# Mutating a nanobody against Sarcina 6-carboxytetrahydropterin synthase

The target is 6-carboxytetrahydropterin synthase from Sarcina.

Target sequence: MNYQYKFKFYVSARHYSNIAGTPTILHPHTWELTLLLTTSNNQLIQFSYLESKISQYLKNFEQKSLNTLEVFINKNCTTEDIAYTFFEDLSNVVLKDDIVLDCLELSENPTRTFIVKR

Starting nanobody, numbered sequentially: QVQLQESGGGLVQAGGSLRLSCAASGSSFTFMIMGWYRQAPGKQRELVAHSDNTGYTDYADSVKGRFTISRDNAKNTVYLQMNSLKPEDTAVYYCNAVGANSEGLNVSYWGQGTQVTVSS

Structure prediction before any mutation:
């Protein structure tokens, strides 16, 4: 039997992106992140520990203009690019504890969600 | 294409002030996110302040209340007013500009840096 956990986080930041050759104005979003994590069989997770590790990673983006961050240079900094970046980085963060990030969902608002799966 | 040239660095006593300038050449200065970064020997480069194209400013916690970023769009220049300087502010200060290139990619431009040394 394999266990899977779902966690939700929020990140408030500013960004702009280039849509069809036209850059948008730098503007704020609060994104909702949903993470689906798989552990080894019968392995207990201390939720506060895992939540703290993920929150420490996300703090690097909180209240920032994302386009100025090194990880977003040479990218379009769209919600899709942000989601992909979060998925790759958080996969590595949790892998150190033998946890697999299966899915990341990033929502700009309740009606639109971008999903990155393994 | 953007070229950045810093000036105003130097040696100053702790508690003193300096004003750094960064002149930008090229079009689109008004639309760019302008910033100041610093790098002390043996340390990673860190953000000091930036000013976005909407007038919003952001500061590193270590400099809040002491440093002020401003920009003069008519002169294509960004400034960093540094007050109440401390020895830990000693670093090379780099001007940075971020904007979209002709391919729509987010790109970053850097100046050559100016040394700031704060003696105790």
């Amino acid at each position: 039997m394999n266990y899977q956990y779902k966690f939700k986080f929020y990140v408030s930041a500013r960004h702009y992106s280039n849509i069809a050759g036209t850059p948008t104005i730098l503007h704020p979003h609060t994104w909702e992140l949903t993470l689906l994590l798989t552990t080894s069989n019968n392995q207990l997770i201390q939720f506060s520990y895992l939540e703290s590790k993920i929150s420490q990673y996300l703090k690097n983006f909180e209240q920032k203009s994302l386009n100025t961050l090194e990880v977003f240079i040479n990218k379009n900094c769209t919600t899709e690019d942000i989601a992909y970046t979060f998925f790759e980085d958080l996969s590595n963060v949790v892998l150190k504890d033998d946890i697999v990030l299966d899915c990341l969902e990033l929502s700009e608002n309740p009606t639109r969600t971008f999903i990155v799966k393994r | 294409q953007v070229q950045l040239q810093e000036s105003g660095g130097g040696l100053v006593q702790a508690g003193g002030s300096l004003r750094l300038s960064c002149a930008a050449s090229g079009s689109s200065f008004t639309f760019m996110i302008m910033g100041w970064y610093r790098q002390a020997p043996g340390k990673q480069r860190e953000l000091v302040a930036h000013s976005d194209n909407t007038g919003y400013t952001d500061y590193a916690d270590s400099v809040k209340g002491r440093f002020t970023i401003s920009r003069d769009n008519a002169k294509n220049t960004v400034y960093l007013q540094m007050n109440s300087l401390k020895p830990e502010d000693t670093a090379v200060y780099y001007c940075n500009a971020v904007g979209a290139n002709s391919e729509g990619l987010n790109v970053s431009y850097w100046g050559q840096g100016t040394q700031v040394t704060v003696s105790s």

All structures and outcomes here are computed predictions, with no experimental measurement behind them.

## 1. N106→F

The binder's CDR3 residue N106 hydrogen-bonds to target Y16 and the backbone of N67 and F72, and pairs backbone to backbone with N74 and K75. Benchmarked against the running best, here the starting design, N106→F ranks far lower for predicted binding. No reliable pose emerges, probably because a bulky ring cannot supply the amide's hydrogen bonds.

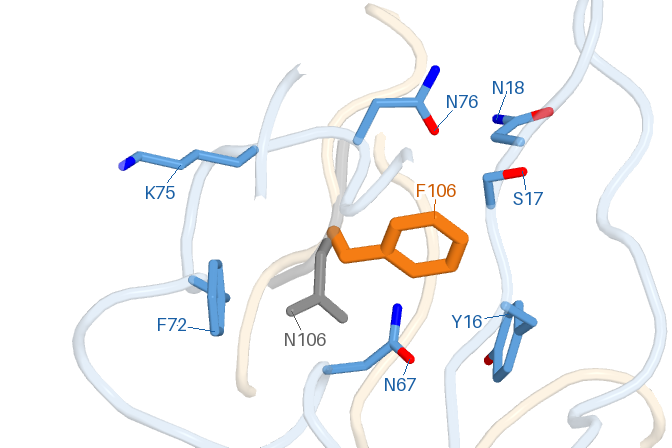
N106→F near target Y16, N67 and F72, with the old side chain gray, the new one orange and target residues blue. Here and below, any dashes link polar atoms that lie close in one sampled model; some don't hold up in repeat predictions, and the text doesn't count them.

## 2. G104→D + N106→S

G104 in CDR3 only grazes target N18 and N76, while N106 holds the network just described. The predicted effect on binding is a large reduction, and the placement is uncertain. Serine may be too short for that network, or the loop may need glycine's flexibility.

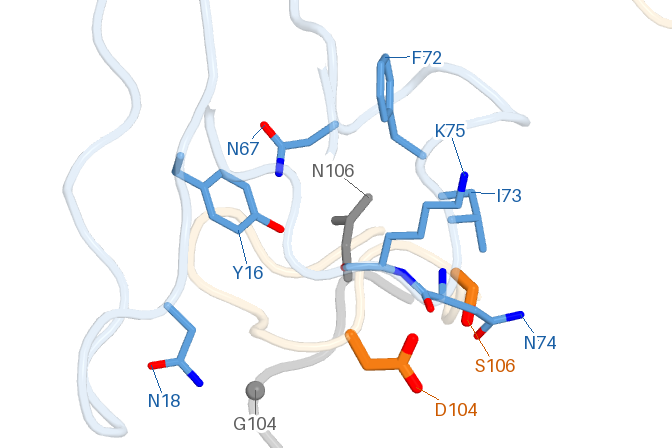
G104→D + N106→S overlaid on the earlier pose, near target Y16, N18 and N67.

## 3. Y56→F + D58→F

In CDR2, Y56 rests against target R14, and D58 has no stable partner. With both mutations introduced, predicted affinity rises, making this the running best. F56 stays on R14, and F58 reaches target Q63 and K64. The added packing may explain the gain, though neither mutation is isolated.

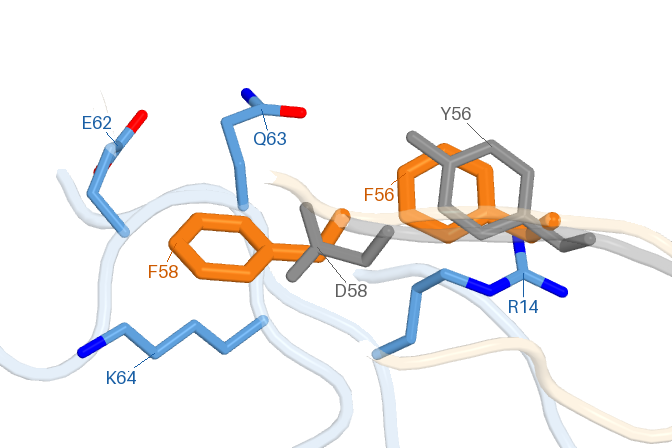
Y56→F + D58→F near target R14, Q63 and K64.

## 4. H50→A + V107→A

H50 in CDR2 now lies against target K64 and S65 and hydrogen-bonds to the S65 backbone. V107 in CDR3 skims target I73 and N74. With the alanines applied, binding is expected to be greatly reduced, and no dependable pose is found. Losing histidine's contacts is the likelier cause, although V107 could support its loop.

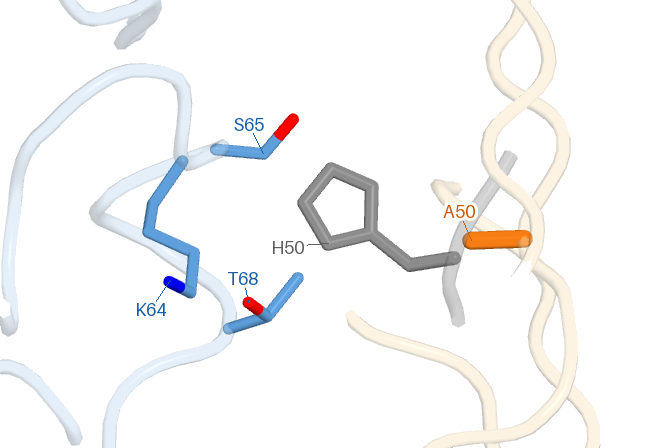
H50→A near target K64, S65 and T68.

## 5. S108→H

S108 in CDR3 sits against target I73. The S108→H variant is predicted to lose affinity. Histidine keeps I73 and adds target T68, but in CDR1, binder M32 loses target Y16 and binder I33 loses S65 and N67. The larger side chain seems to nudge the binder out of position.

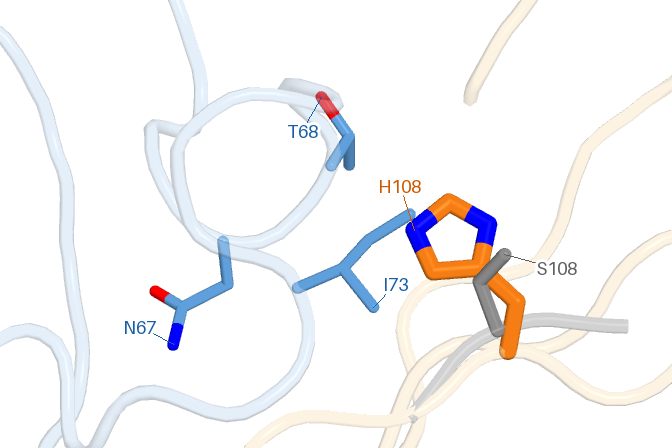
S108→H near target N67, T68 and I73.

## 6. D52→E + N106→V

D52 in CDR2 forms a salt bridge with target R14 and touches L26, while N106 bonds to target Y16, N67 and F72. Against the running best, this mutant ranks far lower for predicted binding and has no settled pose. Glutamate keeps the charge, whereas valine's side chain cannot hydrogen-bond, so I suspect position 106.

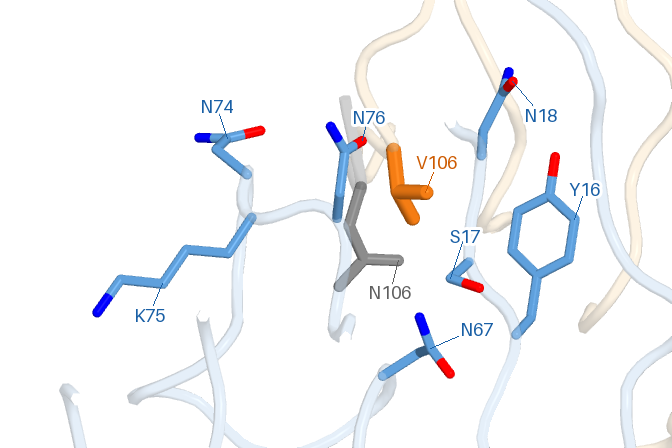
N106→V near target Y16, N67 and K75.

## 7. I33→R

I33 nestles among target L26, S65, N67 and T68. The computed effect of I33→R on binding is a steep reduction, with no trustworthy pose. A long, charged side chain probably fits poorly in this snug spot, particularly with the target's positive R14 and K64 nearby.

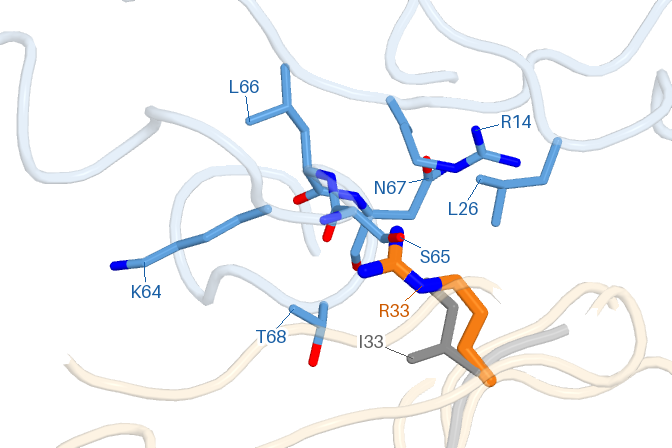
I33→R overlaid on the earlier pose, near target R14, L26, K64 and T68.

## 8. F56→A + V98→I

F56 covers target R14, and V98 in CDR3 presses on target N67 and T68. With this pair introduced, predicted affinity falls sharply and the pose is unresolved. Alanine removes the ring from R14, while isoleucine may crowd the helical stretch at N67 and T68. Either could be responsible.

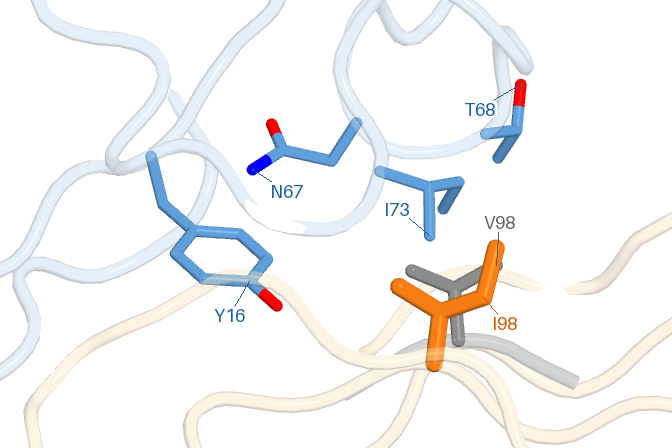
V98→I near target N67 and T68.

## 9. I33→F

I33 contacts target L26, S65, N67 and T68. With I33→F applied, modelled binding is reduced. The ring trades N67 for target Y16, binder Y37 and H50 lose hydrogen bonds to target T68 and S65 respectively, and binder L47 leaves target K64. Hydrophobic character suits the site, but this much bulk apparently displaces the neighbours.

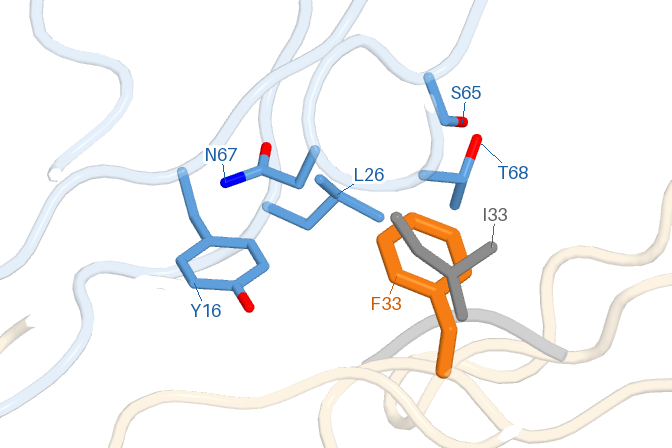
I33→F near target Y16, L26, S65 and T68.

## 10. F56→I + A100→P

F56 lies on target R14, while A100 in CDR3 brushes target Y16, N18 and P23. This variant is expected to lose affinity. I56 retains R14 and P100 packs against Y16 and P23, but the M32 and I33 contacts lost in mutant 5 go again. Proline may reshape the loop, or isoleucine may cover arginine less well than a flat ring.

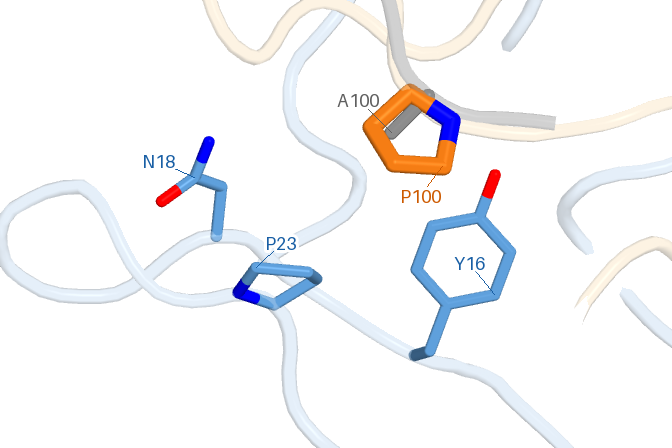
A100→P near target Y16, N18 and P23.

## 11. M32→Y + I33→T

M32 touches target Y16, and I33 sits among target L26, S65, N67 and T68. Compared with the running best, the pair ranks far lower for predicted binding, without a credible pose. Threonine offers less hydrophobic surface and tyrosine is bulkier and stiffer than methionine, so both could spoil the CDR1 fit.

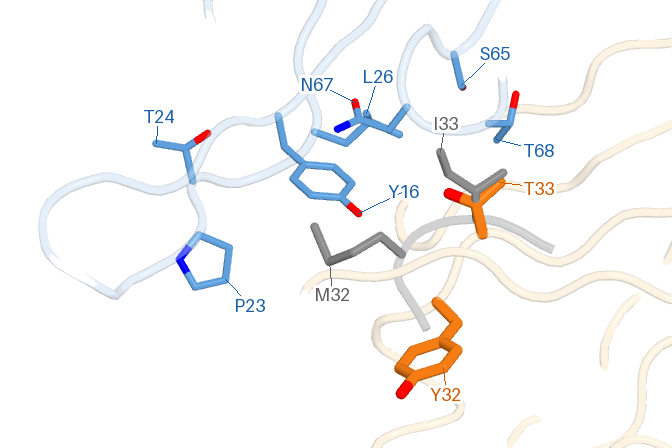
M32→Y + I33→T near target Y16, L26 and T68.

## 12. D52→E

D52 pairs with the charge of target R14 and touches L26. The predicted effect of D52→E alone is an improvement in binding, so it joins the running best. E52 keeps both contacts, packs along R14 and hydrogen-bonds to target S65. Binder G99 also gains a backbone hydrogen bond to target Y16, although I33 gives up S65 and N67.

The extra methylene probably lets one carboxylate reach both partners. This also points to N106→V as the problem in mutant 6.

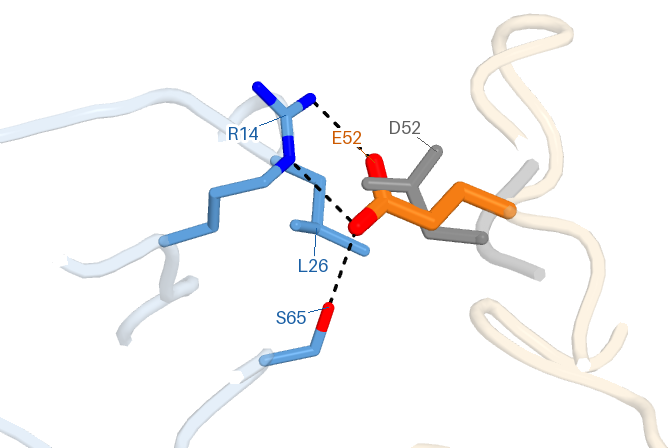
D52→E near target R14, L26 and S65.

## 13. F56→Q + L105→Q

F56 leans on target R14, and L105 in CDR3 on target N74 and K75. With the glutamines introduced, computed affinity falls a long way. Both make only glancing contact, and binder M32 loses target Y16, P23 and L26. Arginine and lysine have long hydrocarbon stems, which may favor nonpolar partners.

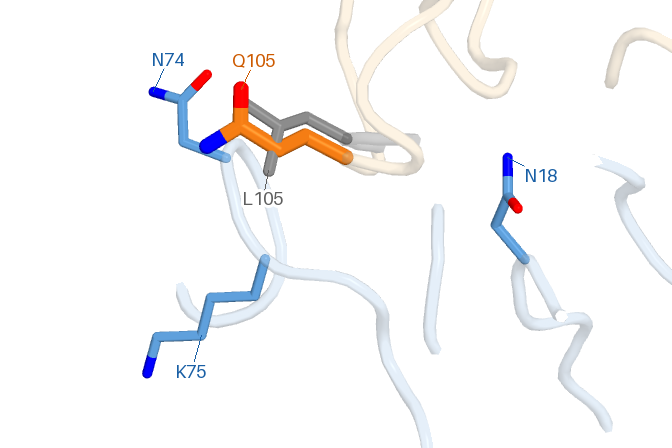
L105→Q near target N18, N74 and K75.

## 14. I33→D + F56→T

I33 now packs against target L26 and T68, and F56 against target R14. With these mutations applied, binding is predicted to be much weaker, and no convincing pose appears. Both shrink a hydrophobic contact, and placing a carboxylate against leucine is probably costly too.

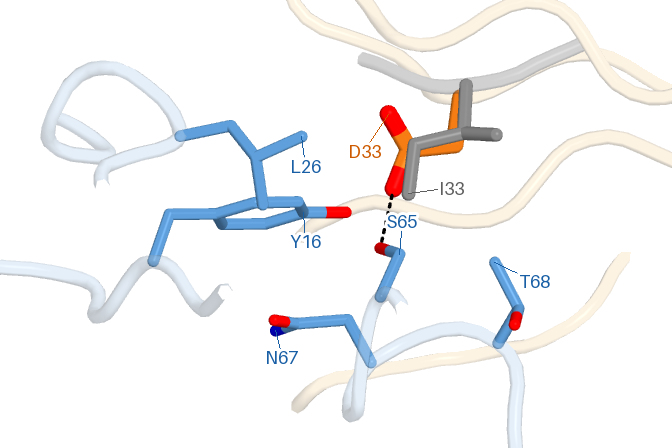
I33→D near target L26 and T68.

## 15. F58→M + A100→S

F58 has no persistent target contact in the current running best, and A100 just grazes target Y16, N18 and P23. This variant is predicted to gain affinity and becomes the running best. M58 settles against target R14, K64 and S65, while S100 hydrogen-bonds to N18 and packs on P23. Binder T30 also reaches P23, though L105 loses target N74. A flexible nonpolar chain and a small hydroxyl each seem to use an unfilled spot, but their shares are unknown.

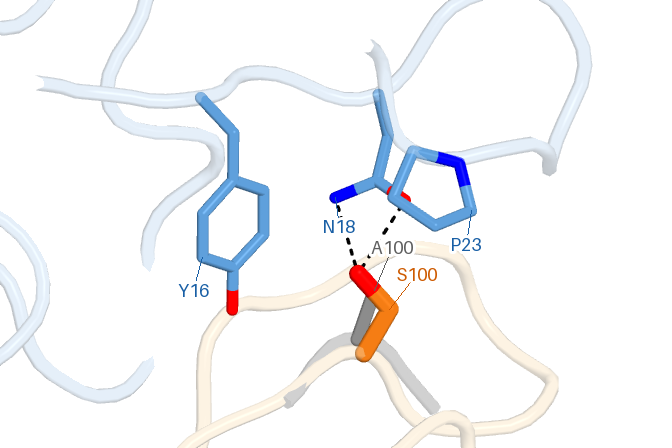
A100→S near target Y16, N18 and P23.

## 16. M58→D

M58 spans target R14, K64 and S65. Benchmarked against the running best, restoring the original aspartate ranks far lower for predicted binding. D58 finds no lasting partner, and binder T30 and M32 both lose target P23. Despite the positive charges nearby, reach and nonpolar surface seem to matter more here than an opposite charge.

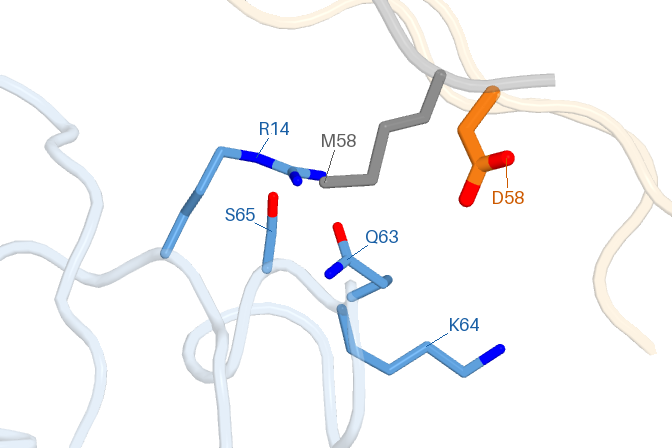
M58→D near target R14, K64 and S65.

## 17. M32→L + I33→L

M32 touches target Y16, P23 and L26, and I33 touches L26 and T68. The expected effect of the two leucines is a reduction in binding. L33 keeps both partners, but L32 misses L26, and binder T30, E52 and M58 each shed a packing contact. Side-chain shape appears to matter even among similar hydrophobic residues.

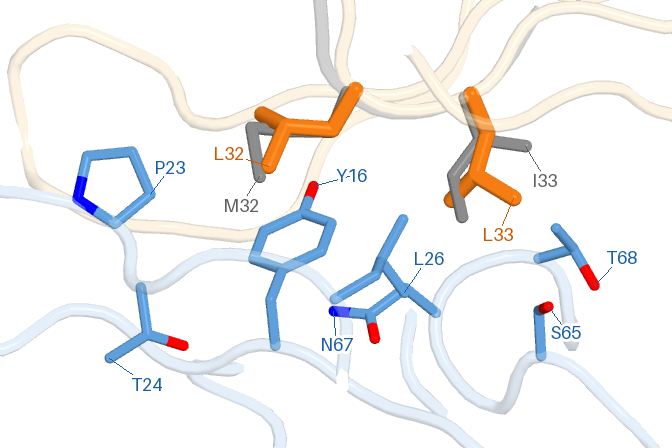
M32→L + I33→L near target Y16, P23, L26 and T68.

## 18. G104→L

The backbone of G104 now hydrogen-bonds to target N18. With G104→L introduced, predicted affinity drops steeply and the binder cannot be placed reliably. The loop may need a backbone shape that favors glycine, or may lack room for a side chain.

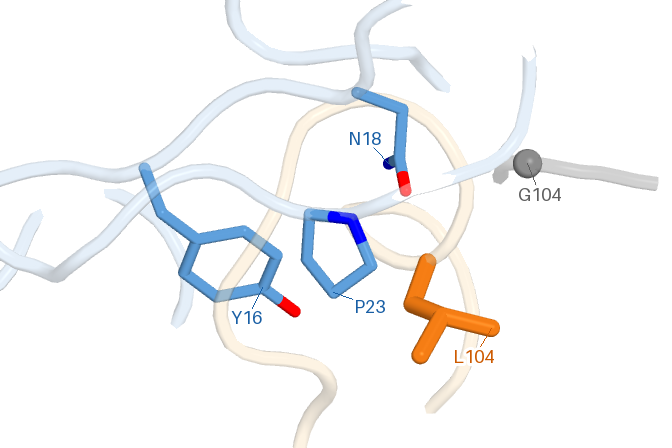
G104→L overlaid on the earlier pose, near target Y16, N18 and P23.

## What the predictions favor

The best design overall is mutant 15, carrying D52→E + Y56→F + D58→M + A100→S. It ranks far above the start for predicted binding, and its interface is modelled with confidence.

Final sequence: QVQLQESGGGLVQAGGSLRLSCAASGSSFTFMIMGWYRQAPGKQRELVAHSENTGFTMYADSVKGRFTISRDNAKNTVYLQMNSLKPEDTAVYYCNAVGSNSEGLNVSYWGQGTQVTVSS

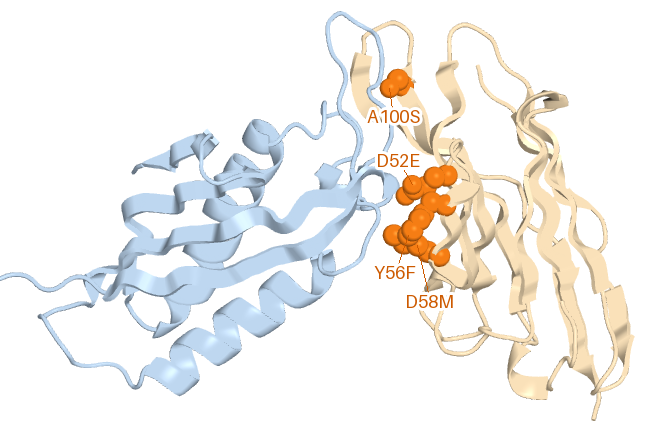
The final complex, with the target pale blue, the binder pale orange and side chains that differ from the start as orange spheres.

Around target R14, K64 and S65, the predictions favor glutamate at binder position 52 for a salt bridge and a hydrogen bond, an aromatic ring at 56 and a flexible nonpolar chain at 58. Keep binder H50 for its bond to S65.

The target's Y16, P23, L26, N67 and T68 suit closely fitted hydrophobic residues, here binder M32, I33 and V98. In CDR3, the predictions favor asparagine at 106 for its hydrogen-bond network, serine at 100 and glycine at 104 facing target N18, leucine at 105 against K75, and a small residue at 108 against I73.

Avoid replacing N106 or G104, putting charge or extra bulk at 33, enlarging 108, or placing aspartate at 58. Small or polar residues at 56 also look unfavorable, though they appear only alongside other mutations.